The target was a bacterial DUF3892 domain-containing protein.

Target sequence: MAKATKIKLKDGCTSPKSTLEISEIYLEGVNKEGFYTKAAVHDFVKDENVVTVNIGPSYPKLIAVVSPKGEKYVRSEPNDTKDDNLLKLPRV

Starting antibody Fv, numbered sequentially along each chain: VH: QITLKESGPTLVKPTQTLTLTCTFSGFSPAYRRMHASWIRQPPGKALEWLASITGYDDKYNNPSLKSRLTVTKDTSKNQVVLTMTNMDPVDTATYYCARVRYLLPLVLELDVWGQGTLVTVSS VL: DIQMTQSPSSLSTSVGDRVTITCRASQGIGEKLAWYQQKPGKAPKLLIYAADSLHSGVASRFSGSGSGTDFTFTISSLQPEDVATYFCQQSYDYPWTFGQGTKLEIK

Here is the predicted structure of the unmutated complex.
């Protein structure tokens, strides 16, 4: 089961308000663990591969999203918190 | 486990249209949309990719076959259909369908293949 | 179109031997290369994806390496059931293209 465990932010971002500010996501539970661009993770998730966010107790699934400007990214499934759990992951 | 099976005619005449059907079977809770490719192999020759259809109905055809190819799918029947017009004896080959998956981000591969069906084009 | 050139076209060797097959792409394809096994009368089977990743259920004697244009497939110790044709395939750009294959036989 693939899971997101770390994130990298776009250059210059220190207080992200949206998962659009993420540049890369670290995936575990795949044959080549490491950082992947958000666009690559978007396409992977859109292909019905399940990736969970390693933030309990909900461990939400990633959802593939495209911004109004056409930027591919991901966000967490909605849960009982107001903040996107993907943004809570450790940063590198 | 997902399996694929090709069906359709094994003999067609030159100029006729070939229609082949790929039927997906097996249980997969995560598999809701079919992403598939058609590949052929003339006897004793290399494999040739023909076309793909994605889970969201984007279609890609081998440009060497121009507009001879049409790929469609019917998700209610778990089927992907290849139509190839104006068949010629050089098109004699074993035709395969295969499932396309991202096995890693940015890595698409043909991870499950059908058994193949030999199509002979002759008078 | 990206051409894939395999070497050798055929190979005859002994059980237990190390087998090496190479594949060269006509342009850089990163790591977007797969290796398939095809036994006579059977469908191809995916062995290696992303140049060096072993597909689920594939024996560990099979391995791959390379990136860019030059790729290598290795069987560390040939077994009788490995008699087959092996071919590479790039998934970097459409049309996806295959090597012409390497027929592997046992002496």
């Amino acid at each position: 089961m693939a899971k997101a465990t770390k994130i990298k932010l776009k250059d210059g971002c220190t207080s992200p308000k949206s998962t659009l500010e993420i540049s890369e996501i670290y995936l575990e539970g795949v044959n080549k663990e490491g950082f992947y661009t958000k666009a690559a993770v978007h396409d992977f998730v859109k292909d019905e591969n399940v990736v969970t966010v390693n933030i309990g107790p909900s461990y939400p699934k990633l959802i593939a999203v495209v911004s109004p400007k056409g930027e591919k990214y991901v966000r967490s499934e909605p849960n009982d918190t107001k903040d996107d759990n993907l943004l809570k992951l450790p940063r590198v | 486990q997902i399996t694929l099976k090709e069906s359709g005619p094994t003999l067609v005449k030159p100029t006729q249209t070939l229609t082949l059907t790929c039927t997906f079977s097996g249980f997969s809770p995560a598999y809701r949309r079919m992403h598939a490719s058609w590949i052929r192999q003339p006897p004793g020759k290399a494999l040739e990719w023909l076309a793909s259809i994605t889970g969201y109905d984007d279609k890609y055809n081998n440009p060497s076959l121009k507009s001879r190819l049409t790929v469609t799918k019917d998700t209610s029947k778990n089927q992907v259909v290849l139509t190839m017009t104006n068949m010629d004896p050089v098109d004699t080959a074993t035709y395969y369908c295969a499932r396309v998956r991202y096995l890693l981000p940015l890595v698409l591969e043909l991870d499950v293949w059908g058994q193949g069906t030999l199509v002979t084009v002759s008078s | 179109d990206i051409q894939m050139t395999q070497s050798p076209s055929s190979l005859s060797t002994s059980v237990g031997d190390r087998v090496t097959i190479t594949c060269r792409a006509s342009q850089g394809i990163g790591e977007k290369l797969a290796w398939y096994q095809q036994k006579p009368g059977k469908a191809p089977k995916l062995l290696i994806y992303a140049a060096d990743s072993l597909h689920s259920g594939v024996a560990s004697r099979f391995s791959g390496s390379g990136s860019g244009t030059d790729f290598t497939f290795t069987i560390s110790s040939l077994q009788p059931e490995d008699v087959a044709t092996y071919f590479c395939q790039q998934s970097y750009d459409y049309p996806w293209t295959f090597g012409q294959g390497t027929k592997l036989e046992i002496k």

All structures and binding effects described here were computed, and none was measured.

## Trial 1: heavy P105A

Heavy P105A was predicted to render the binder far less potent than the starting design, which remained the template. In CDR-H3, heavy Pro105 had rested against target Leu27, Tyr36, Ala40 and Phe44, whereas the alanine variant could not be placed reliably. Proline probably both filled this hydrophobic patch and stiffened the loop.

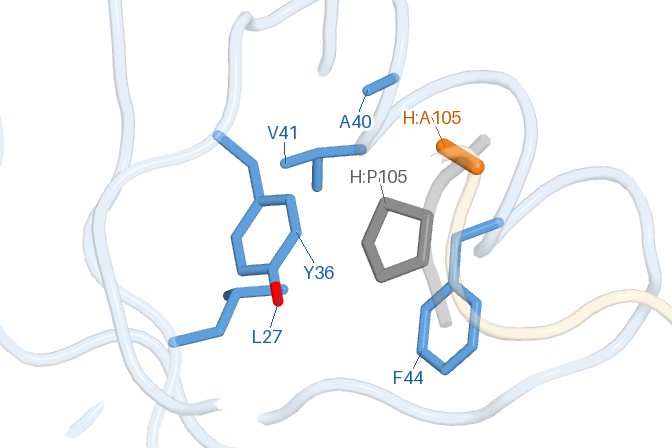
Heavy P105A beside target Leu27, Tyr36, Ala40 and Phe44, with the old side chain gray, the new one orange and target residues blue. The close-ups each come from a single predicted structure, whose polar contacts are dashed; only those that persist from model to model count as bonds in the text.

## Trial 2: heavy P105S

With heavy P105S in place, the modelled binder fell far short of the template, and its position on the target became uncertain. Small, polar serine was presumably a poor substitute for a ring lying against nonpolar side chains.

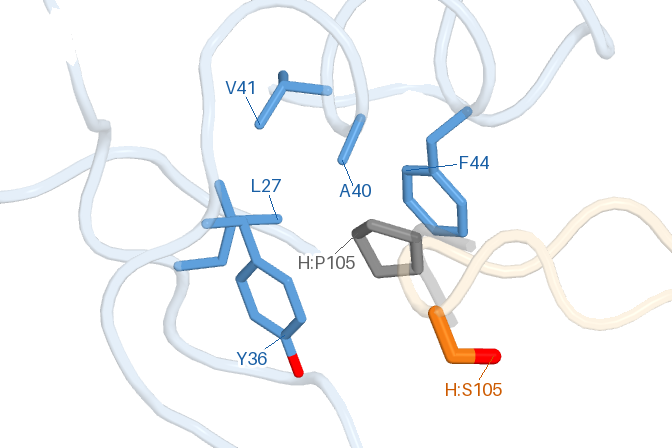
Heavy P105S, laid onto the template's pose, near target Leu27, Tyr36, Ala40 and Phe44.

## Trial 3: heavy Y56E+L104F

For heavy Y56E+L104F, the predicted binding verdict was unfavorable. Heavy Tyr56 had lain against target Lys46 and hydrogen-bonded to its backbone, while heavy Leu104 had contacted target Val30 and Lys32. No dependable complex emerged, and neither replacement could be blamed individually.

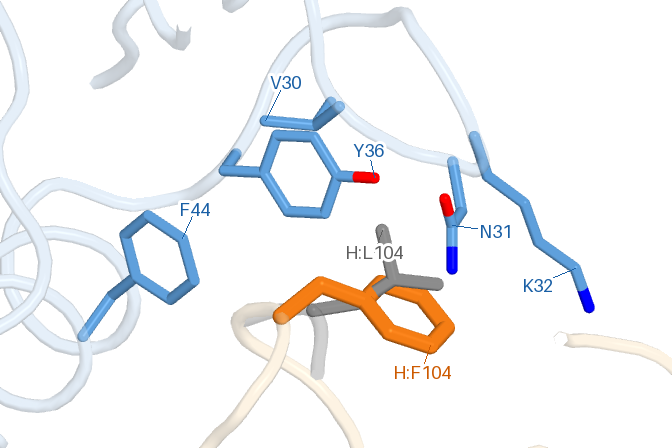
Heavy L104F among target Val30, Lys32, Tyr36 and Phe44.

## Trial 4: heavy A30Y+P105I

Put simply, heavy A30Y+P105I was expected to make the binder hold far less tightly. Heavy Ala30 had only grazed target Glu48, and the variant's binding mode was unresolved. Given the earlier trials, losing the proline was the likelier cause, despite isoleucine's hydrophobicity.

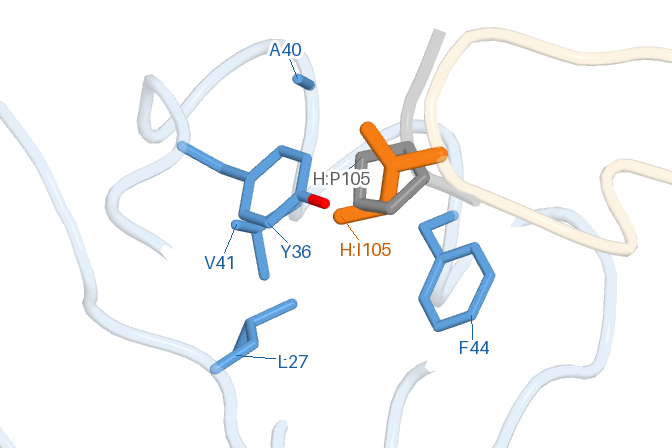
Heavy P105I with target Leu27, Tyr36, Ala40 and Phe44.

## Trial 5: heavy L103V

Heavy L103V left predicted potency about equal to the template's and was not retained. Either side chain merely brushed target Phe44, which may explain the tolerance. New contacts elsewhere, including a hydrogen bond from light Ser53 to target Asn31, brought no evident advantage.

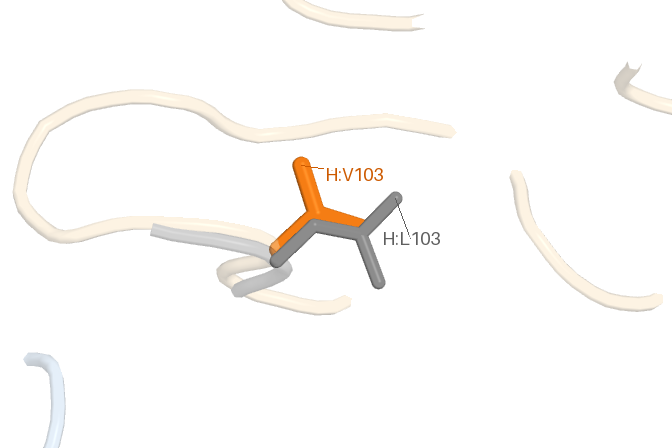
Heavy L103V, with no target residue close enough to draw.

## Trial 6: heavy Y102R+P105L

Carrying heavy Y102R+P105L, the binder was computed to underperform the template severely. Heavy Tyr102 had lain along target helix residues Asp43, Phe44 and Asp47, its backbone hydrogen-bonding to target Asp47 and Asn49. The variant had no trustworthy placement, and the proline's simultaneous loss obscured the effect of arginine.

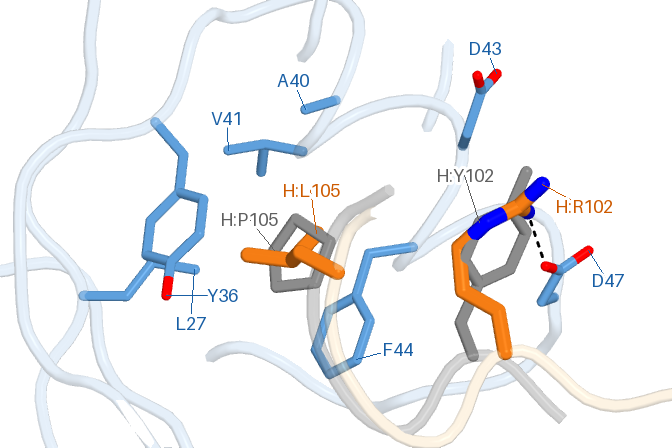
Heavy Y102R+P105L near target Tyr36, Asp43, Phe44 and Asp47.

## Trial 7: light A50W+L54T

The computed verdict on light A50W+L54T was unfavorable. Light Ala50 had nestled against target Lys32 and bonded to it through its own backbone, while the backbone of light Leu54 had hydrogen-bonded to target Asn31. Tryptophan may have crowded the lysine, but the new geometry was uncertain and the replacements were not separated.

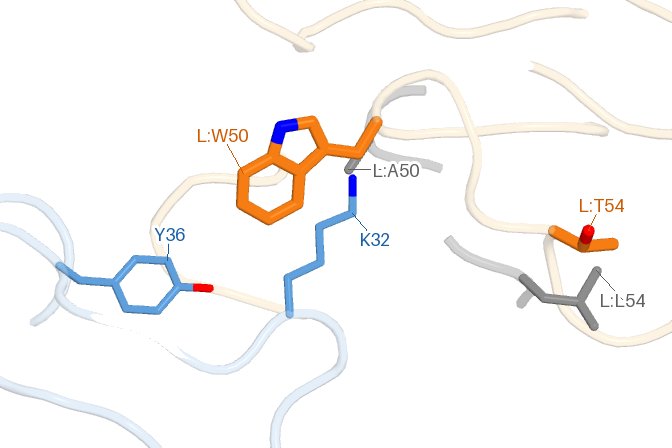
Light A50W+L54T with target Lys32 and Tyr36.

## Trial 8: heavy Y56D

Heavy Y56D was predicted to make the binder grip far more tightly, and this variant became the template. In CDR-H2, heavy Asp56 exchanged the tyrosine's packing and hydrogen bond for a salt bridge with target Lys46. Heavy Tyr31 also gained packing against target Glu48, as did heavy Arg33 against target Lys46 and Asp47. Charge pairing plausibly drove the gain. Glutamate had offered the same charge in trial 3, where its extra length or the accompanying heavy L104F may have cancelled any benefit.

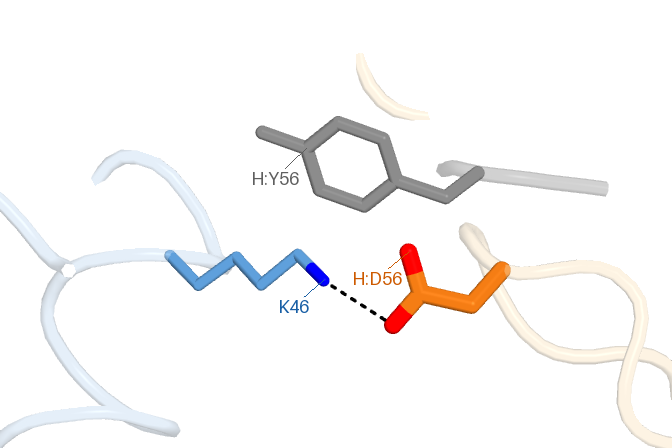
Heavy Y56D beside target Lys46.

## Trial 9: light S53Y

Light S53Y was expected to render the binder far less potent than the new template. The tyrosine kept the serine's contact with target Asn31 and added a hydrogen bond to that residue's backbone. However, heavy Arg32 and Arg33 lost contacts with target Glu48, and heavy Asp56 switched from target Lys46 to Lys72. The larger ring may have shifted the whole binder.

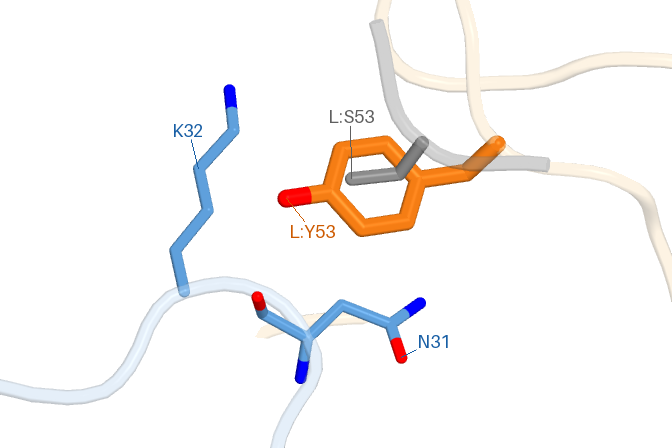
Light S53Y next to target Asn31 and Lys32.

## Trial 10: heavy A30T+E109T

With heavy A30T+E109T in place, the modelled binder outbound the template and succeeded it. Heavy Thr30, like alanine, scarcely reached target Glu48, and heavy position 109 made no persistent target contact before or after. The contacts therefore did not explain the gain, which belonged to the pair.

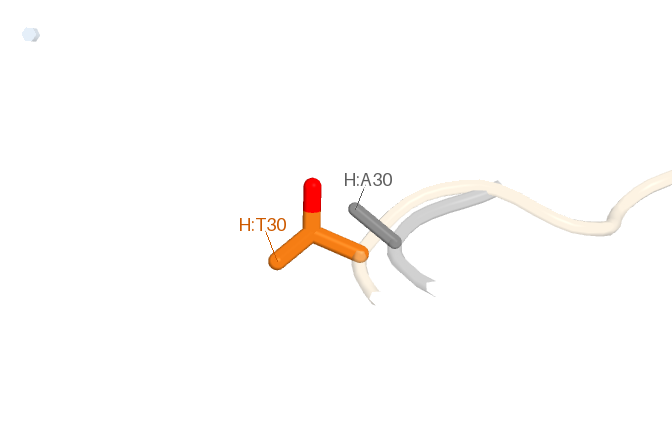
Heavy A30T, with no target residue near enough to show.

## Trial 11: heavy H35N

For heavy H35N, the predicted verdict was neutral, and the template stood. Asparagine hydrogen-bonded to target Asp47, where histidine had made no lasting contact, and heavy Tyr31 gained a bond to the same aspartate's backbone. Heavy Arg33 meanwhile lost its hydrogen bond and packing with target Lys46, possibly offsetting these additions.

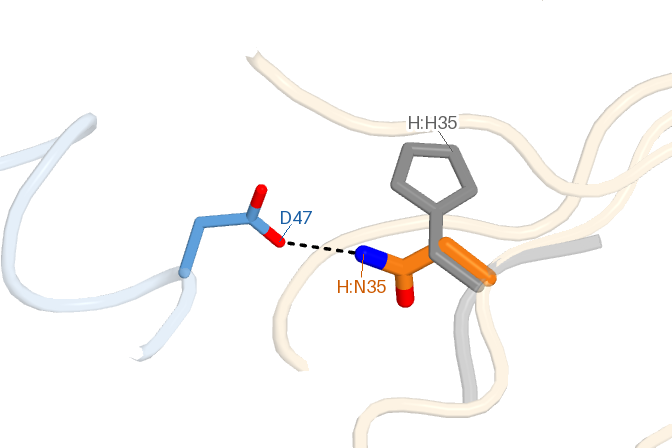
Heavy H35N beside target Asp47.

## Trial 12: heavy Y31F

In short, heavy Y31F was computed to leave the binder holding about as tightly as before, and it was not kept. Removing the hydroxyl eliminated a hydrogen bond to target Asp47, and packing against target Glu48 dwindled. These contacts apparently contributed little overall.

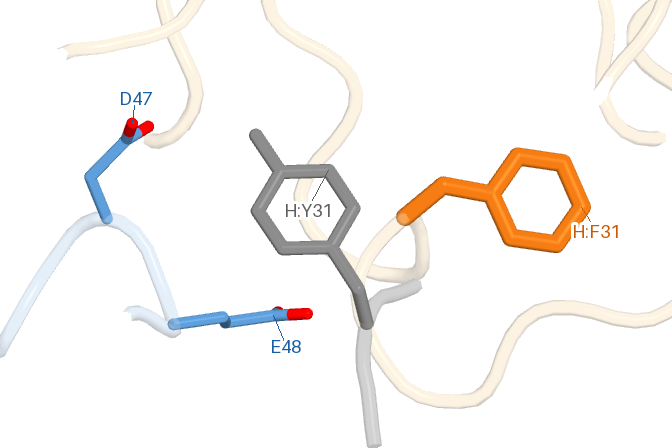
Heavy Y31F near target Asp47 and Glu48.

## Trial 13: heavy H35N+L106G

Heavy H35N+L106G was predicted to render the binder more potent, and both replacements entered the template. Heavy Asn35 again bonded to target Asp47, while heavy Gly106 gave up most of the leucine's contact with target Ala40. Since heavy H35N alone had been neutral, the glycine seemed responsible, by itself or together with the asparagine. Reduced packing did not explain the gain, although glycine may have eased the loop's turn beside heavy Pro105.

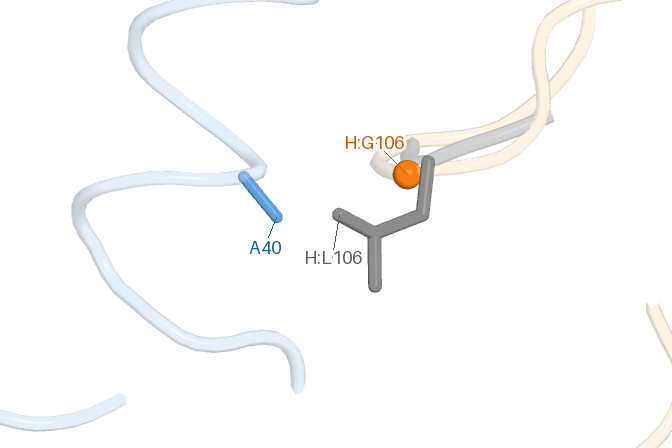
Heavy L106G next to target Ala40.

## Trial 14: heavy R32H+L104Y

With heavy R32H+L104Y, the modelled binder underperformed the template. Heavy His32 preserved the hydrogen bond from its backbone to target Glu48. Heavy Tyr104 stayed against target Lys32 but traded Val30 for packing and a hydrogen bond with target Tyr36, while heavy Pro105 lost target Leu27. An aromatic neighbor may have unseated the proline, consistent with trial 3, though neither trial isolated that change.

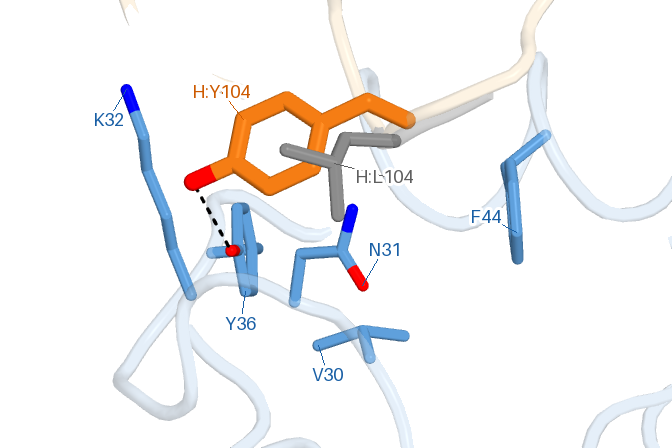
Heavy L104Y among target Val30, Lys32, Tyr36 and Phe44.

## Trial 15: heavy N35Y+P105S

The predicted verdict on heavy N35Y+P105S was strongly unfavorable. The pair removed the asparagine that had bonded to target Asp47 and the proline that had covered the hydrophobic patch, leaving no credible docking arrangement. As trial 2 suggested, the serine alone could have accounted for the loss.

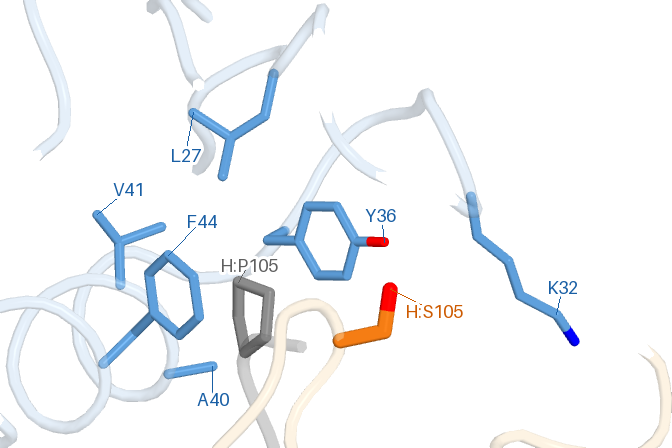
Heavy P105S, laid onto the template's pose, with target Leu27, Tyr36, Ala40 and Phe44.

## The resulting design and the target's preferences

The best design came from trial 13 and was predicted to bind far better than the start. It carried heavy A30T+H35N+Y56D+L106G+E109T with an unchanged light chain.

Final sequence: VH: QITLKESGPTLVKPTQTLTLTCTFSGFSPTYRRMNASWIRQPPGKALEWLASITGDDDKYNNPSLKSRLTVTKDTSKNQVVLTMTNMDPVDTATYYCARVRYLLPGVLTLDVWGQGTLVTVSS VL: DIQMTQSPSSLSTSVGDRVTITCRASQGIGEKLAWYQQKPGKAPKLLIYAADSLHSGVASRFSGSGSGTDFTFTISSLQPEDVATYFCQQSYDYPWTFGQGTKLEIK

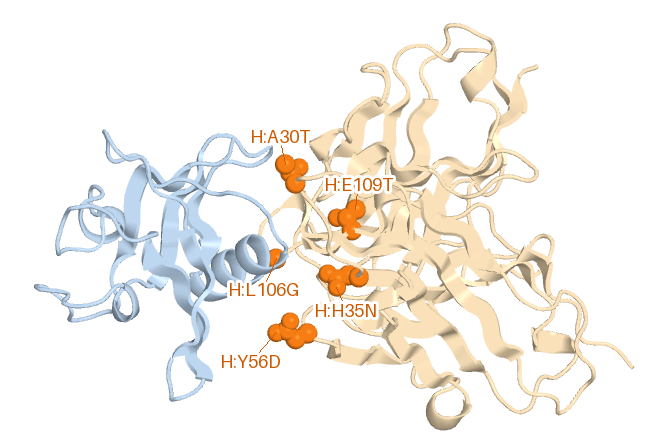
The final complex, with the target pale blue, the binder pale orange and side chains differing from the start as orange spheres.

The predictions favored a CDR-H3 fitted closely to the target's nonpolar surface: heavy Pro105 against target Leu27, Tyr36, Ala40 and Phe44, aliphatic heavy Leu104 against target Val30 and Lys32, and aromatic heavy Tyr102 along the helix. Around this core, they favored acidic partners for the target's lysines, most clearly heavy Asp56 for Lys46. Light Glu31 and Asp52 paired similarly with target Lys32 but were never varied. Hydrogen bonds to target Asn31, Asp47, Glu48 and Asn49 completed the interface. Heavy Gly106 with Asn35, and heavy Thr30 with Thr109, were favored as pairs, while heavy positions 31 and 103 tolerated conservative replacements.

Above all, the predictions disfavored replacing heavy Pro105, since every variant lacking it fared far worse. They also argued against a bulky ring at light position 53 and, less certainly, at light 50 and heavy 104. An added hydrogen bond did not by itself ensure better predicted binding, particularly when established contacts were lost elsewhere.